The binder covered a largely helical surface of Alba, a DNA/RNA-binding protein from unclassified Candidatus Micrarchaeota. Nonpolar side chains lay along this surface, with polar and charged ones around them. All structures and binding effects described here were computed, and none was measured.

Target sequence, possibly a single domain: MEHSEQPTHKTHDEPHHASHYEQREHYAPREPREQRPHKPRAPGDENTIFIGKKEVMAYVLAVVTQFTSSPNEVKIKARGKAISRAVDVTQIVKNRFIPTMRISDFKAETEEVPNEDGTTSRVSSLTLTLTK

Starting design, a 77-residue minibinder: QLNLDLSEFSEEELEIIGQLPRAFARAIRDFRRSIREIIRNGGEDSRRELREAVRNFIRRIRELIRIAIRFFRYFRQ

Here is the predicted structure of the unmutated complex.
Amino acid sequence: MEHSEQPTHKTHDEPHHASHYEQREHYAPREPREQRPHKPRAPGDENTIFIGKKEVMAYVLAVVTQFTSSPNEVKIKARGKAISRAVDVTQIVKNRFIPTMRISDFKAETEEVPNEDGTTSRVSSLTLTLTK
Amino acid sequence: QLNLDLSEFSEEELEIIGQLPRAFARAIRDFRRSIREIIRNGGEDSRRELREAVRNFIRRIRELIRIAIRFFRYFRQ
Repeated sequence: MEHSEQPTHKTHDEPHHASHYEQREHYAPREPREQRPHKPRAPGDENTIFIGKKEVMAYVLAVVTQFTSSPNEVKIKARGKAISRAVDVTQIVKNRFIPTMRISDFKAETEEVPNEDGTTSRVSSLTLTLTK
Repeated sequence: QLNLDLSEFSEEELEIIGQLPRAFARAIRDFRRSIREIIRNGGEDSRRELREAVRNFIRRIRELIRIAIRFFRYFRQ
């Protein structure tokens, strides 16, 4: 008998702190803030690495370690200016780490993202499928 | 074994390298799950399946160690 886990948020941040803080049972989660990874993990997304603003080598390491879990296929996805970084990541992985890797598919889309003033901007997004 | 002297790496390099313990932990968790499933199913092939799970785990750990060594070497060039 298993109960499916768990979504989800616990929202209970305002006890009268203080004294009960360390009794959060054993081990506090590693998430110090709520902007921690919000990305939903839909089926299939477990082998997708989203390229953001970190150093290129952080994403290179993420890709190569993901191949130890997903030996046949890893995806990377990027929007806007991060697309150039995604190409850099792919090339470094191929040239310095996994020479047999190739891009087996790519998908370019236009996405709309909200601006601060309530309007939307259209940005390009790219998903690369990497196989070795 | 790697000796991680923190004073030799920049903060950015330390954040990158910090991904490695998570990858090792994931490999261990996946291995424990495999063992639990094999034991729960308990068939006549359990010994063979356990051996295969161990082999796959060792392969994955070796790959992660090679990745770690290559990343340390890259940052130290």

The binder's first helix faced target Glu55, Met57, Ala58, Leu61 and Thr65. Its second helix lay across target Met57, Leu61, Val64 and Thr65, reaching Thr68 and Ser69 at one end and Arg96 and Phe97 at the other. Each trial edited the binder of the running best, initially the starting design.

## Trial 1: positions 16 and 75

With Ile16Met and Phe75Asp, the design ranked far lower. Binder Ile16, in the first helix, had packed against target Met57 and Ala58, and Phe75, in the second, against Met57. The variant could not be placed reliably. A charge beside the nonpolar methionine may have been costly, although neither edit was tested alone.

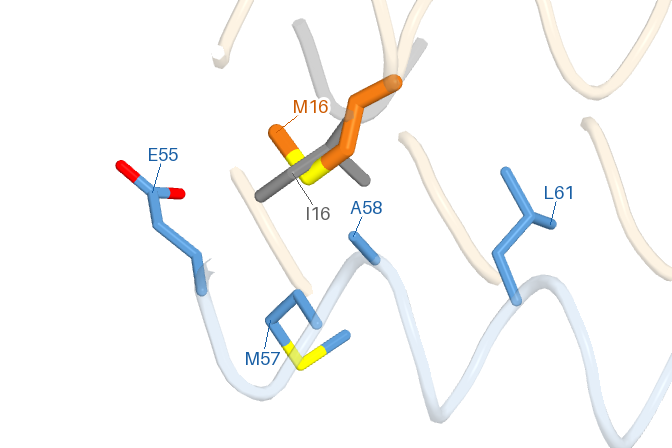
Ile16Met near target Met57, Ala58 and Leu61, with the old side chain gray, the new one orange and target residues blue. Each close-up shows one of several predicted models, with close polar atoms joined by dashes; only those that persist from model to model count as bonds in the text.

## Trial 2: positions 23, 60, 74 and 75

Ala23Ser, Arg60Thr, Tyr74Ser and Phe75Trp made the modelled interaction much weaker. Binder Ala23 had rested on target Thr65, while Arg60 lay against Thr68 and hydrogen-bonded to Ser69. Tyr74 and Phe75 had both touched target Met57, with Tyr74 also meeting Arg96. No dependable pose emerged, perhaps because side chains were shortened at both ends of the interface.

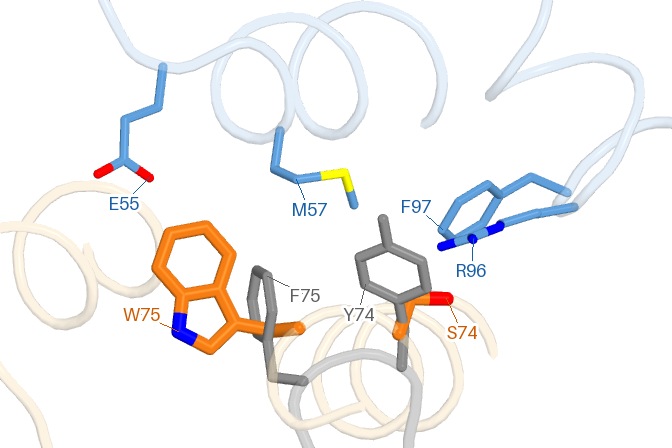
Tyr74Ser and Phe75Trp near target Met57, Arg96 and Phe97.

## Trial 3: positions 26 and 74

Arg26Leu with Tyr74Gly was expected to reduce affinity greatly. Binder Arg26 had only grazed target Thr65 and Ser69, whereas Tyr74 packed against Met57 and Arg96. The new binding arrangement was uncertain. Glycine removed the ring and tends to destabilize helices, making it the likelier cause.

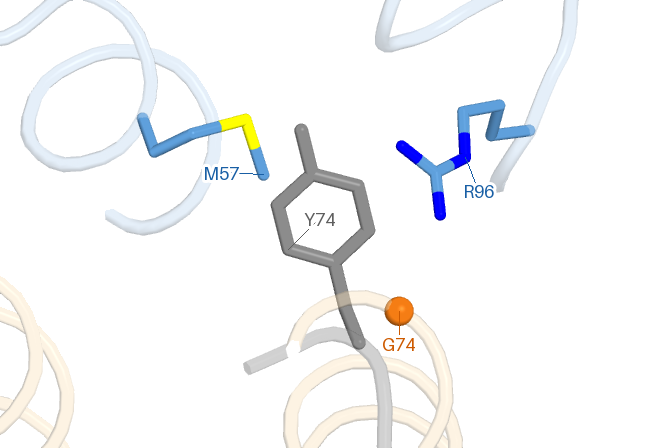
Tyr74Gly beside target Met57 and Arg96.

## Trial 4: positions 26 and 34

The design carrying Arg26Lys and Ser34Arg ranked higher and became the running best. Both sites were in the binder's first helix. Lys26 brushed target Ser69, where arginine had brushed Thr65 as well, and position 34 made no lasting target contact before or after. The contacts did not explain the gain.

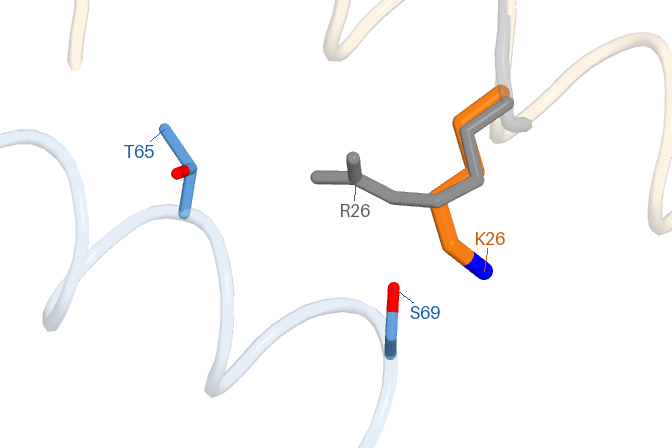
Arg26Lys beside target Thr65 and Ser69.

## Trial 5: positions 70 and 74

Arg70Glu and Tyr74Trp were expected to enhance affinity, and both were carried forward. In the binder's second helix, Arg70 had hydrogen-bonded to the backbone of target Arg96 and Phe97. Glu70 packed against both and formed a salt bridge with Arg96, replacing like charges with opposite ones. Trp74 retained the contacts with target Met57 and Arg96, using a broader ring. Either edit could have helped.

The pose also moved. Binder Ile67 exchanged target Thr65 for Phe97, Glu12 gained a hydrogen bond to the backbone of target Glu55, and binder Ile16 and Phe75 left target Met57.

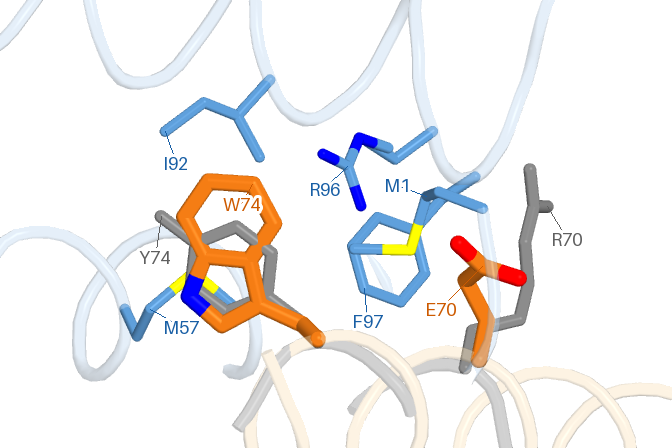
Arg70Glu and Tyr74Trp near target Met57, Arg96 and Phe97, with the old binder laid onto the new pose.

## Trial 6: positions 5 and 70

The modelled interaction became weaker with Asp5His and Glu70Trp. Position 5, in a binder loop, stayed clear of the target. Trp70 added target Met57 to its packing partners but gave up the salt bridge with Arg96, and in the altered pose binder Ile67 lost target Phe97. Extra bulk apparently did not compensate for the charge pair.

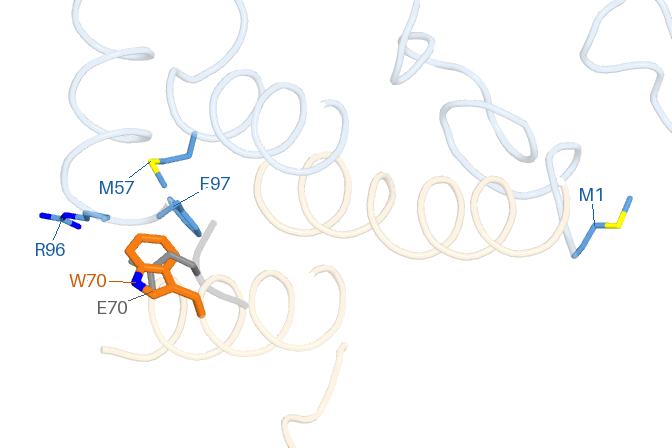
Glu70Trp among target Met57, Arg96 and Phe97.

## Trial 7: positions 6 and 71

Leu6Arg and Phe71Trp gave a design that ranked far lower. The binder's loop position 6 had no stable target contact in either form. Binder Phe71 had fitted against target Met57, Leu61 and Phe97, but tryptophan kept only Met57 and Leu61. The pose shifted, and binder Glu70 stopped packing against target Arg96. The larger ring may have fitted poorly, though losing Leu6 could also have disturbed the binder's fold.

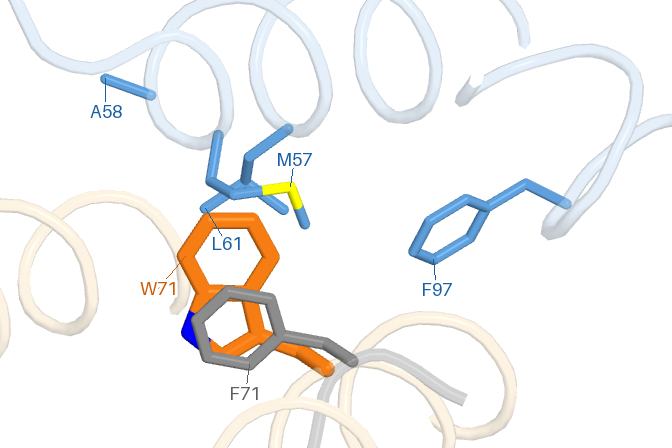
Phe71Trp among target Met57, Leu61 and Phe97.

## Trial 8: positions 8, 12, 59 and 63

A large reduction in affinity was expected from Glu8Leu, Glu12Met, Arg59Asn and Glu63Asp. Binder position 8 remained off the interface. Met12 still touched target Glu55, shedding the like charge but also the backbone hydrogen bond. Asn59 lost a glancing contact with target Thr68, and the shorter Asp63 lacked the salt bridge that Glu63 had made with target Lys132. As the pose changed, binder Arg60 moved its hydrogen bond from target Thr68 to Ser69. The lost polar contacts plausibly outweighed any relief of repulsion.

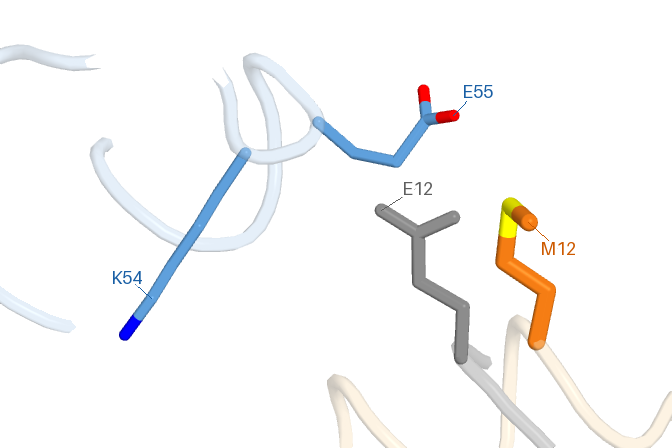
Glu12Met beside target Lys54 and Glu55.

## Trial 9: positions 20, 29, 71 and 77

Leu20Asp, Arg29Ile, Phe71Tyr and Gln77Ala left the modelled interaction far weaker. Binder Leu20 and Phe71 had both packed against target Leu61, while Arg29 had no regular partner and Gln77 only skimmed target Arg96. The variant had no trustworthy pose. Bringing a carboxylate and a hydroxyl to a nonpolar patch was a likely burden, since both groups are costly to strip of water.

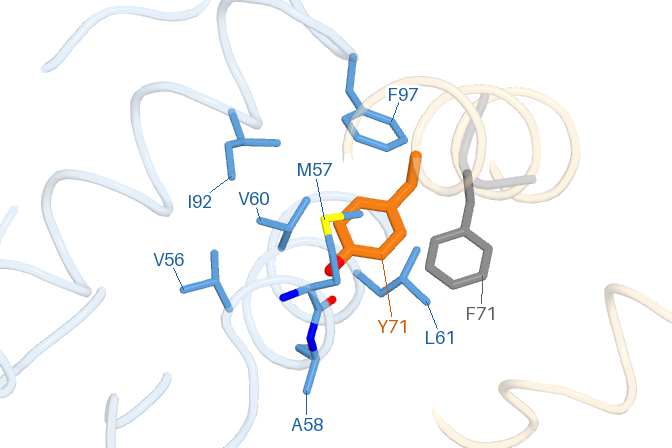
Phe71Tyr near target Met57, Leu61 and Phe97, with the variant laid onto the earlier design's pose.

## Trial 10: positions 23 and 76

After Ala23Gly and Arg76Ile, the design ranked lower. Binder position 76 did not engage the target, but removing the methyl group at position 23 left only a faint contact with target Thr65. With the accompanying shift, binder Leu64 also lost Thr65, and Gln19 lost its hydrogen bond to the backbone of target Ala62. Alanine probably supplied both a close fit and helix stability.

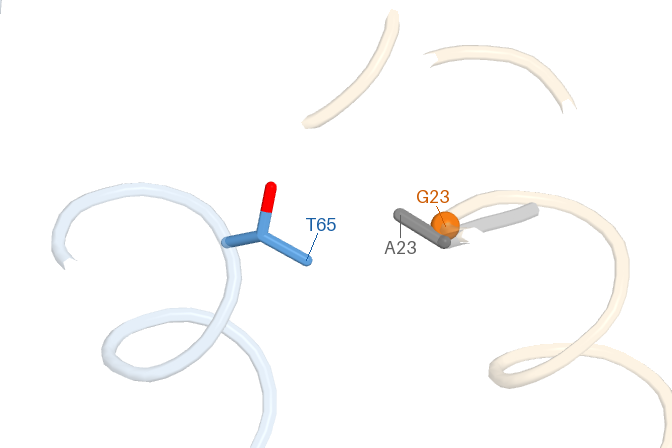
Ala23Gly beside target Thr65, with the old binder laid onto the new pose.

## Trial 11: positions 20 and 70

Together, Leu20Ala and Glu70Asn were expected to reduce affinity sharply. Binder Leu20 had touched target Leu61, and Glu70 had paired with target Arg96 while lying against Phe97. No reliable complex was predicted. Alanine offered less nonpolar surface and neutral asparagine could not form a salt bridge, so either loss might have mattered.

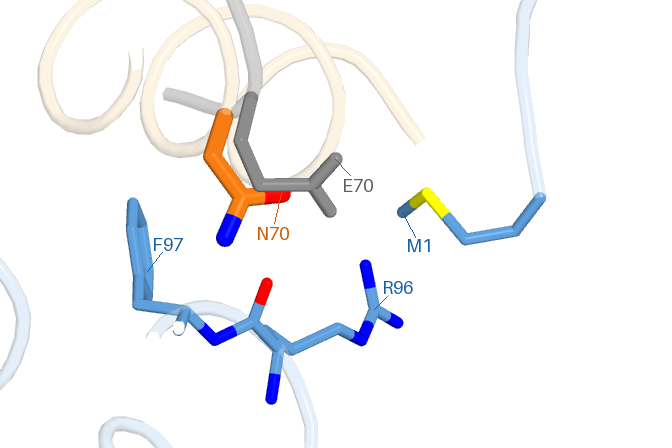
Glu70Asn near target Arg96 and Phe97, with the variant laid onto the earlier design's pose.

## Trial 12: positions 16, 19, 26 and 75

The modelled interaction grew stronger with Ile16Leu, Gln19Met, Lys26Arg and Phe75Met, and this design became the running best. Binder Ile16 had touched target Glu55 and Ala58, whereas Leu16 packed against Met57, Ala58 and Leu61. Gln19 had hydrogen-bonded to the backbone of target Ala58 and Ala62, and Met19 instead packed against both while retaining Leu61. The restored Arg26 grazed target Thr65, and position 75 stayed out of contact.

In the adjusted pose, binder Ile67 regained target Thr65, Leu20 largely withdrew from target Leu61, and Glu12 lost its hydrogen bond. Fuller coverage of the nonpolar patch probably accounted for the gain, although no edit was isolated.

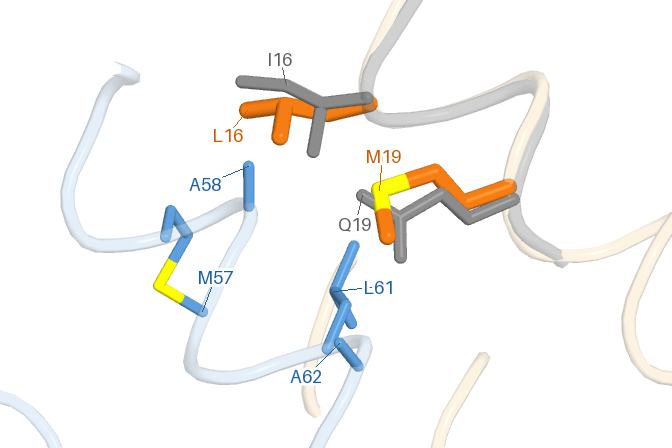
Ile16Leu and Gln19Met against target Met57, Ala58, Leu61 and Ala62, with the old binder laid onto the new pose.

## Trial 13: positions 60 and 73

Arg60His with Arg73Trp ranked far below the running best. Binder His60 kept the hydrogen bond to target Thr68 but no longer reached Ser69, while Trp73 gained only a marginal contact with target Arg96. Binder Glu63 lost its salt bridge with target Lys132, and Leu64 and Ile67 came away from target Thr65. These losses suggested a looser seating of the second helix.

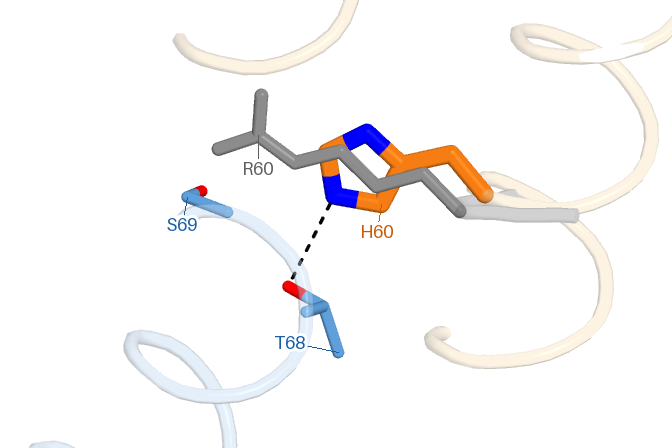
Arg60His beside target Thr68 and Ser69.

## Trial 14: positions 16, 19, 33 and 67

Leu16Ile, Met19Thr, Arg33Glu and Ile67Phe made the modelled interaction much weaker. Of their former partners, binder Ile16 kept only target Ala58 and Thr19 only target Leu61, while position 33 remained uninvolved. Phe67 left target Thr65 and reached Thr68 and Ile98, still touching Val64 and Phe97. The shifted pose added backbone hydrogen bonds, but these apparently could not offset the thinner packing at positions 16 and 19, where both new side chains branched close to the backbone.

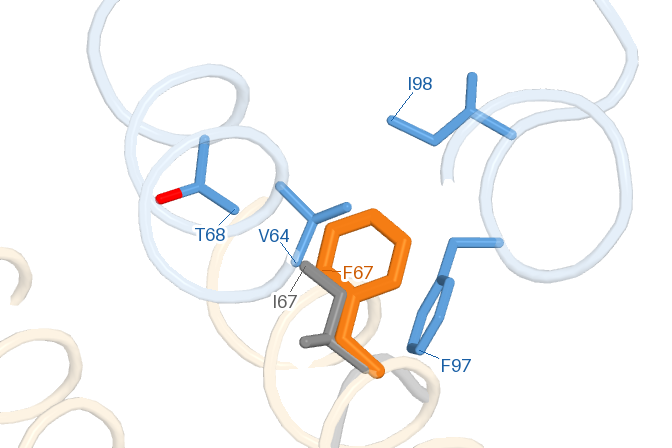
Ile67Phe among target Val64, Thr68, Phe97 and Ile98, with the old binder laid onto the new pose.

## Trial 15: positions 20 and 59

Affinity was expected to fall steeply with Leu20Tyr and Arg59Lys. Binder Leu20 had by then only brushed target Leu61, and Arg59 had hydrogen-bonded to the backbone of target Thr68. The variant's placement was uncertain. Tyrosine may have crowded the interface or the binder's own helices, and lysine may not have reproduced arginine's hydrogen bond.

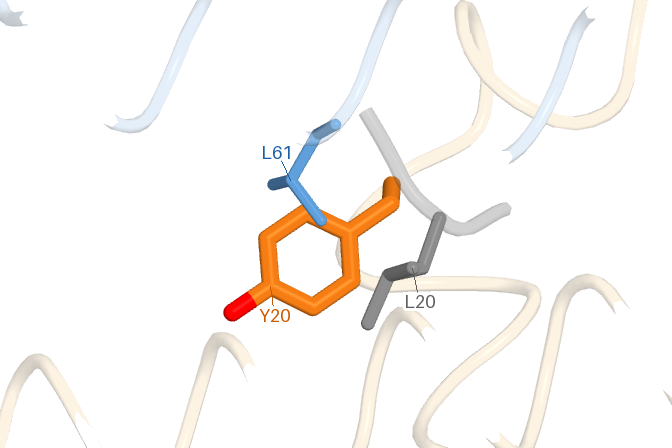
Leu20Tyr near target Leu61, with the variant laid onto the earlier design's pose.

## Trial 16: positions 64 and 74

The pair Leu64Gln and Trp74Asp ranked far lower. Binder Leu64 had packed against target Thr65 and Thr68, and Trp74 against Met57 and Arg96. No convincing pose remained. Although aspartate could in principle pair with Arg96, both edits replaced nonpolar packing surface with polar groups, which probably undermined the second helix's fit.

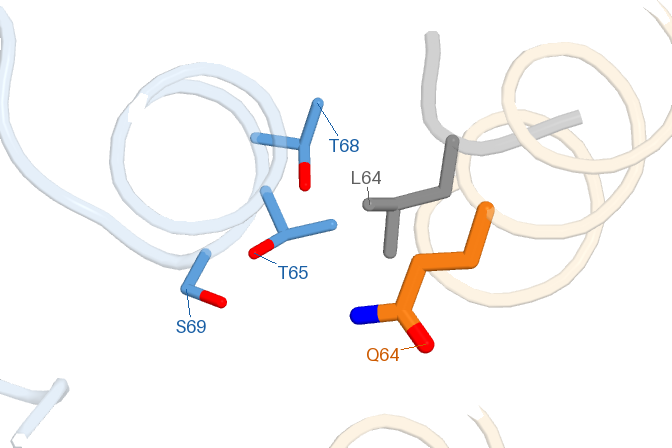
Leu64Gln near target Thr65, Thr68 and Ser69.

## Trial 17: positions 46 and 73

Ser46Met and Arg73Asp left the ranking essentially unchanged, and the running best was retained. Both lay in the binder's second helix, where neither original residue had held a target contact. Met46 made none either, and Asp73 came only lightly against target Arg96, apparently too little for the opposite charges to help.

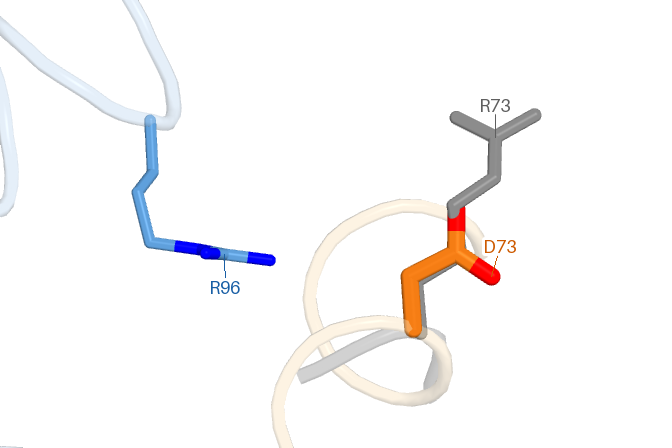
Arg73Asp beside target Arg96.

## The final design and the target's preferences

The best design overall came from trial 12 and ranked far higher than the start, with a confidently predicted interface. It carried Ile16Leu, Gln19Met, Ser34Arg, Arg70Glu, Tyr74Trp and Phe75Met, with position 26 back at arginine.

Final sequence: QLNLDLSEFSEEELELIGMLPRAFARAIRDFRRRIREIIRNGGEDSRRELREAVRNFIRRIRELIRIAIEFFRWMRQ

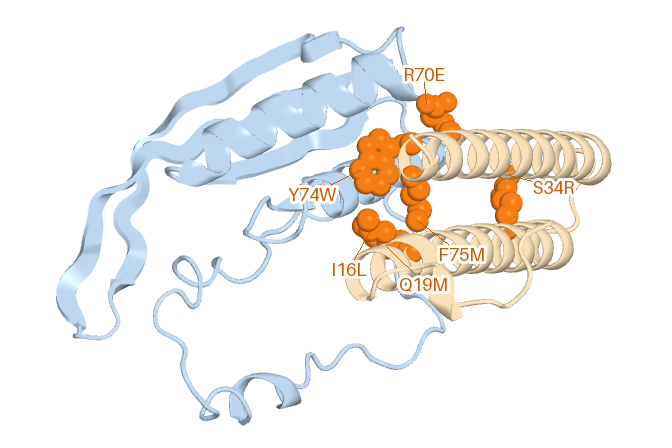
The whole final complex, with the target pale blue, the binder pale orange and side chains that differ from the start as orange spheres.

Because edits always came in groups, preferences at individual positions remained inferences. The predictions favored a nonpolar center, with binder Leu16, Met19 and Phe71 covering the patch formed by target Met57, Ala58, Leu61 and Ala62. Small Ala23 and aliphatic Leu64 and Ile67 suited the surface around target Thr65, and a large aromatic residue at binder position 74 suited target Met57 and Arg96. At the edges, the favored arrangement paired binder Glu70 with target Arg96 and Glu63 with target Lys132, while binder Arg59 and Arg60 hydrogen-bonded to target Thr68.

The changes to avoid, on these predictions, were small or polar replacements for binder Leu64 and the ring at position 74, glycine at 23, larger rings at 67 or 71, shorter side chains at 19, 60 or 63, and loss of the negative charge at 70. Leucine was also the favored residue at position 20 despite its slight final contact, since every design that replaced it ranked far lower.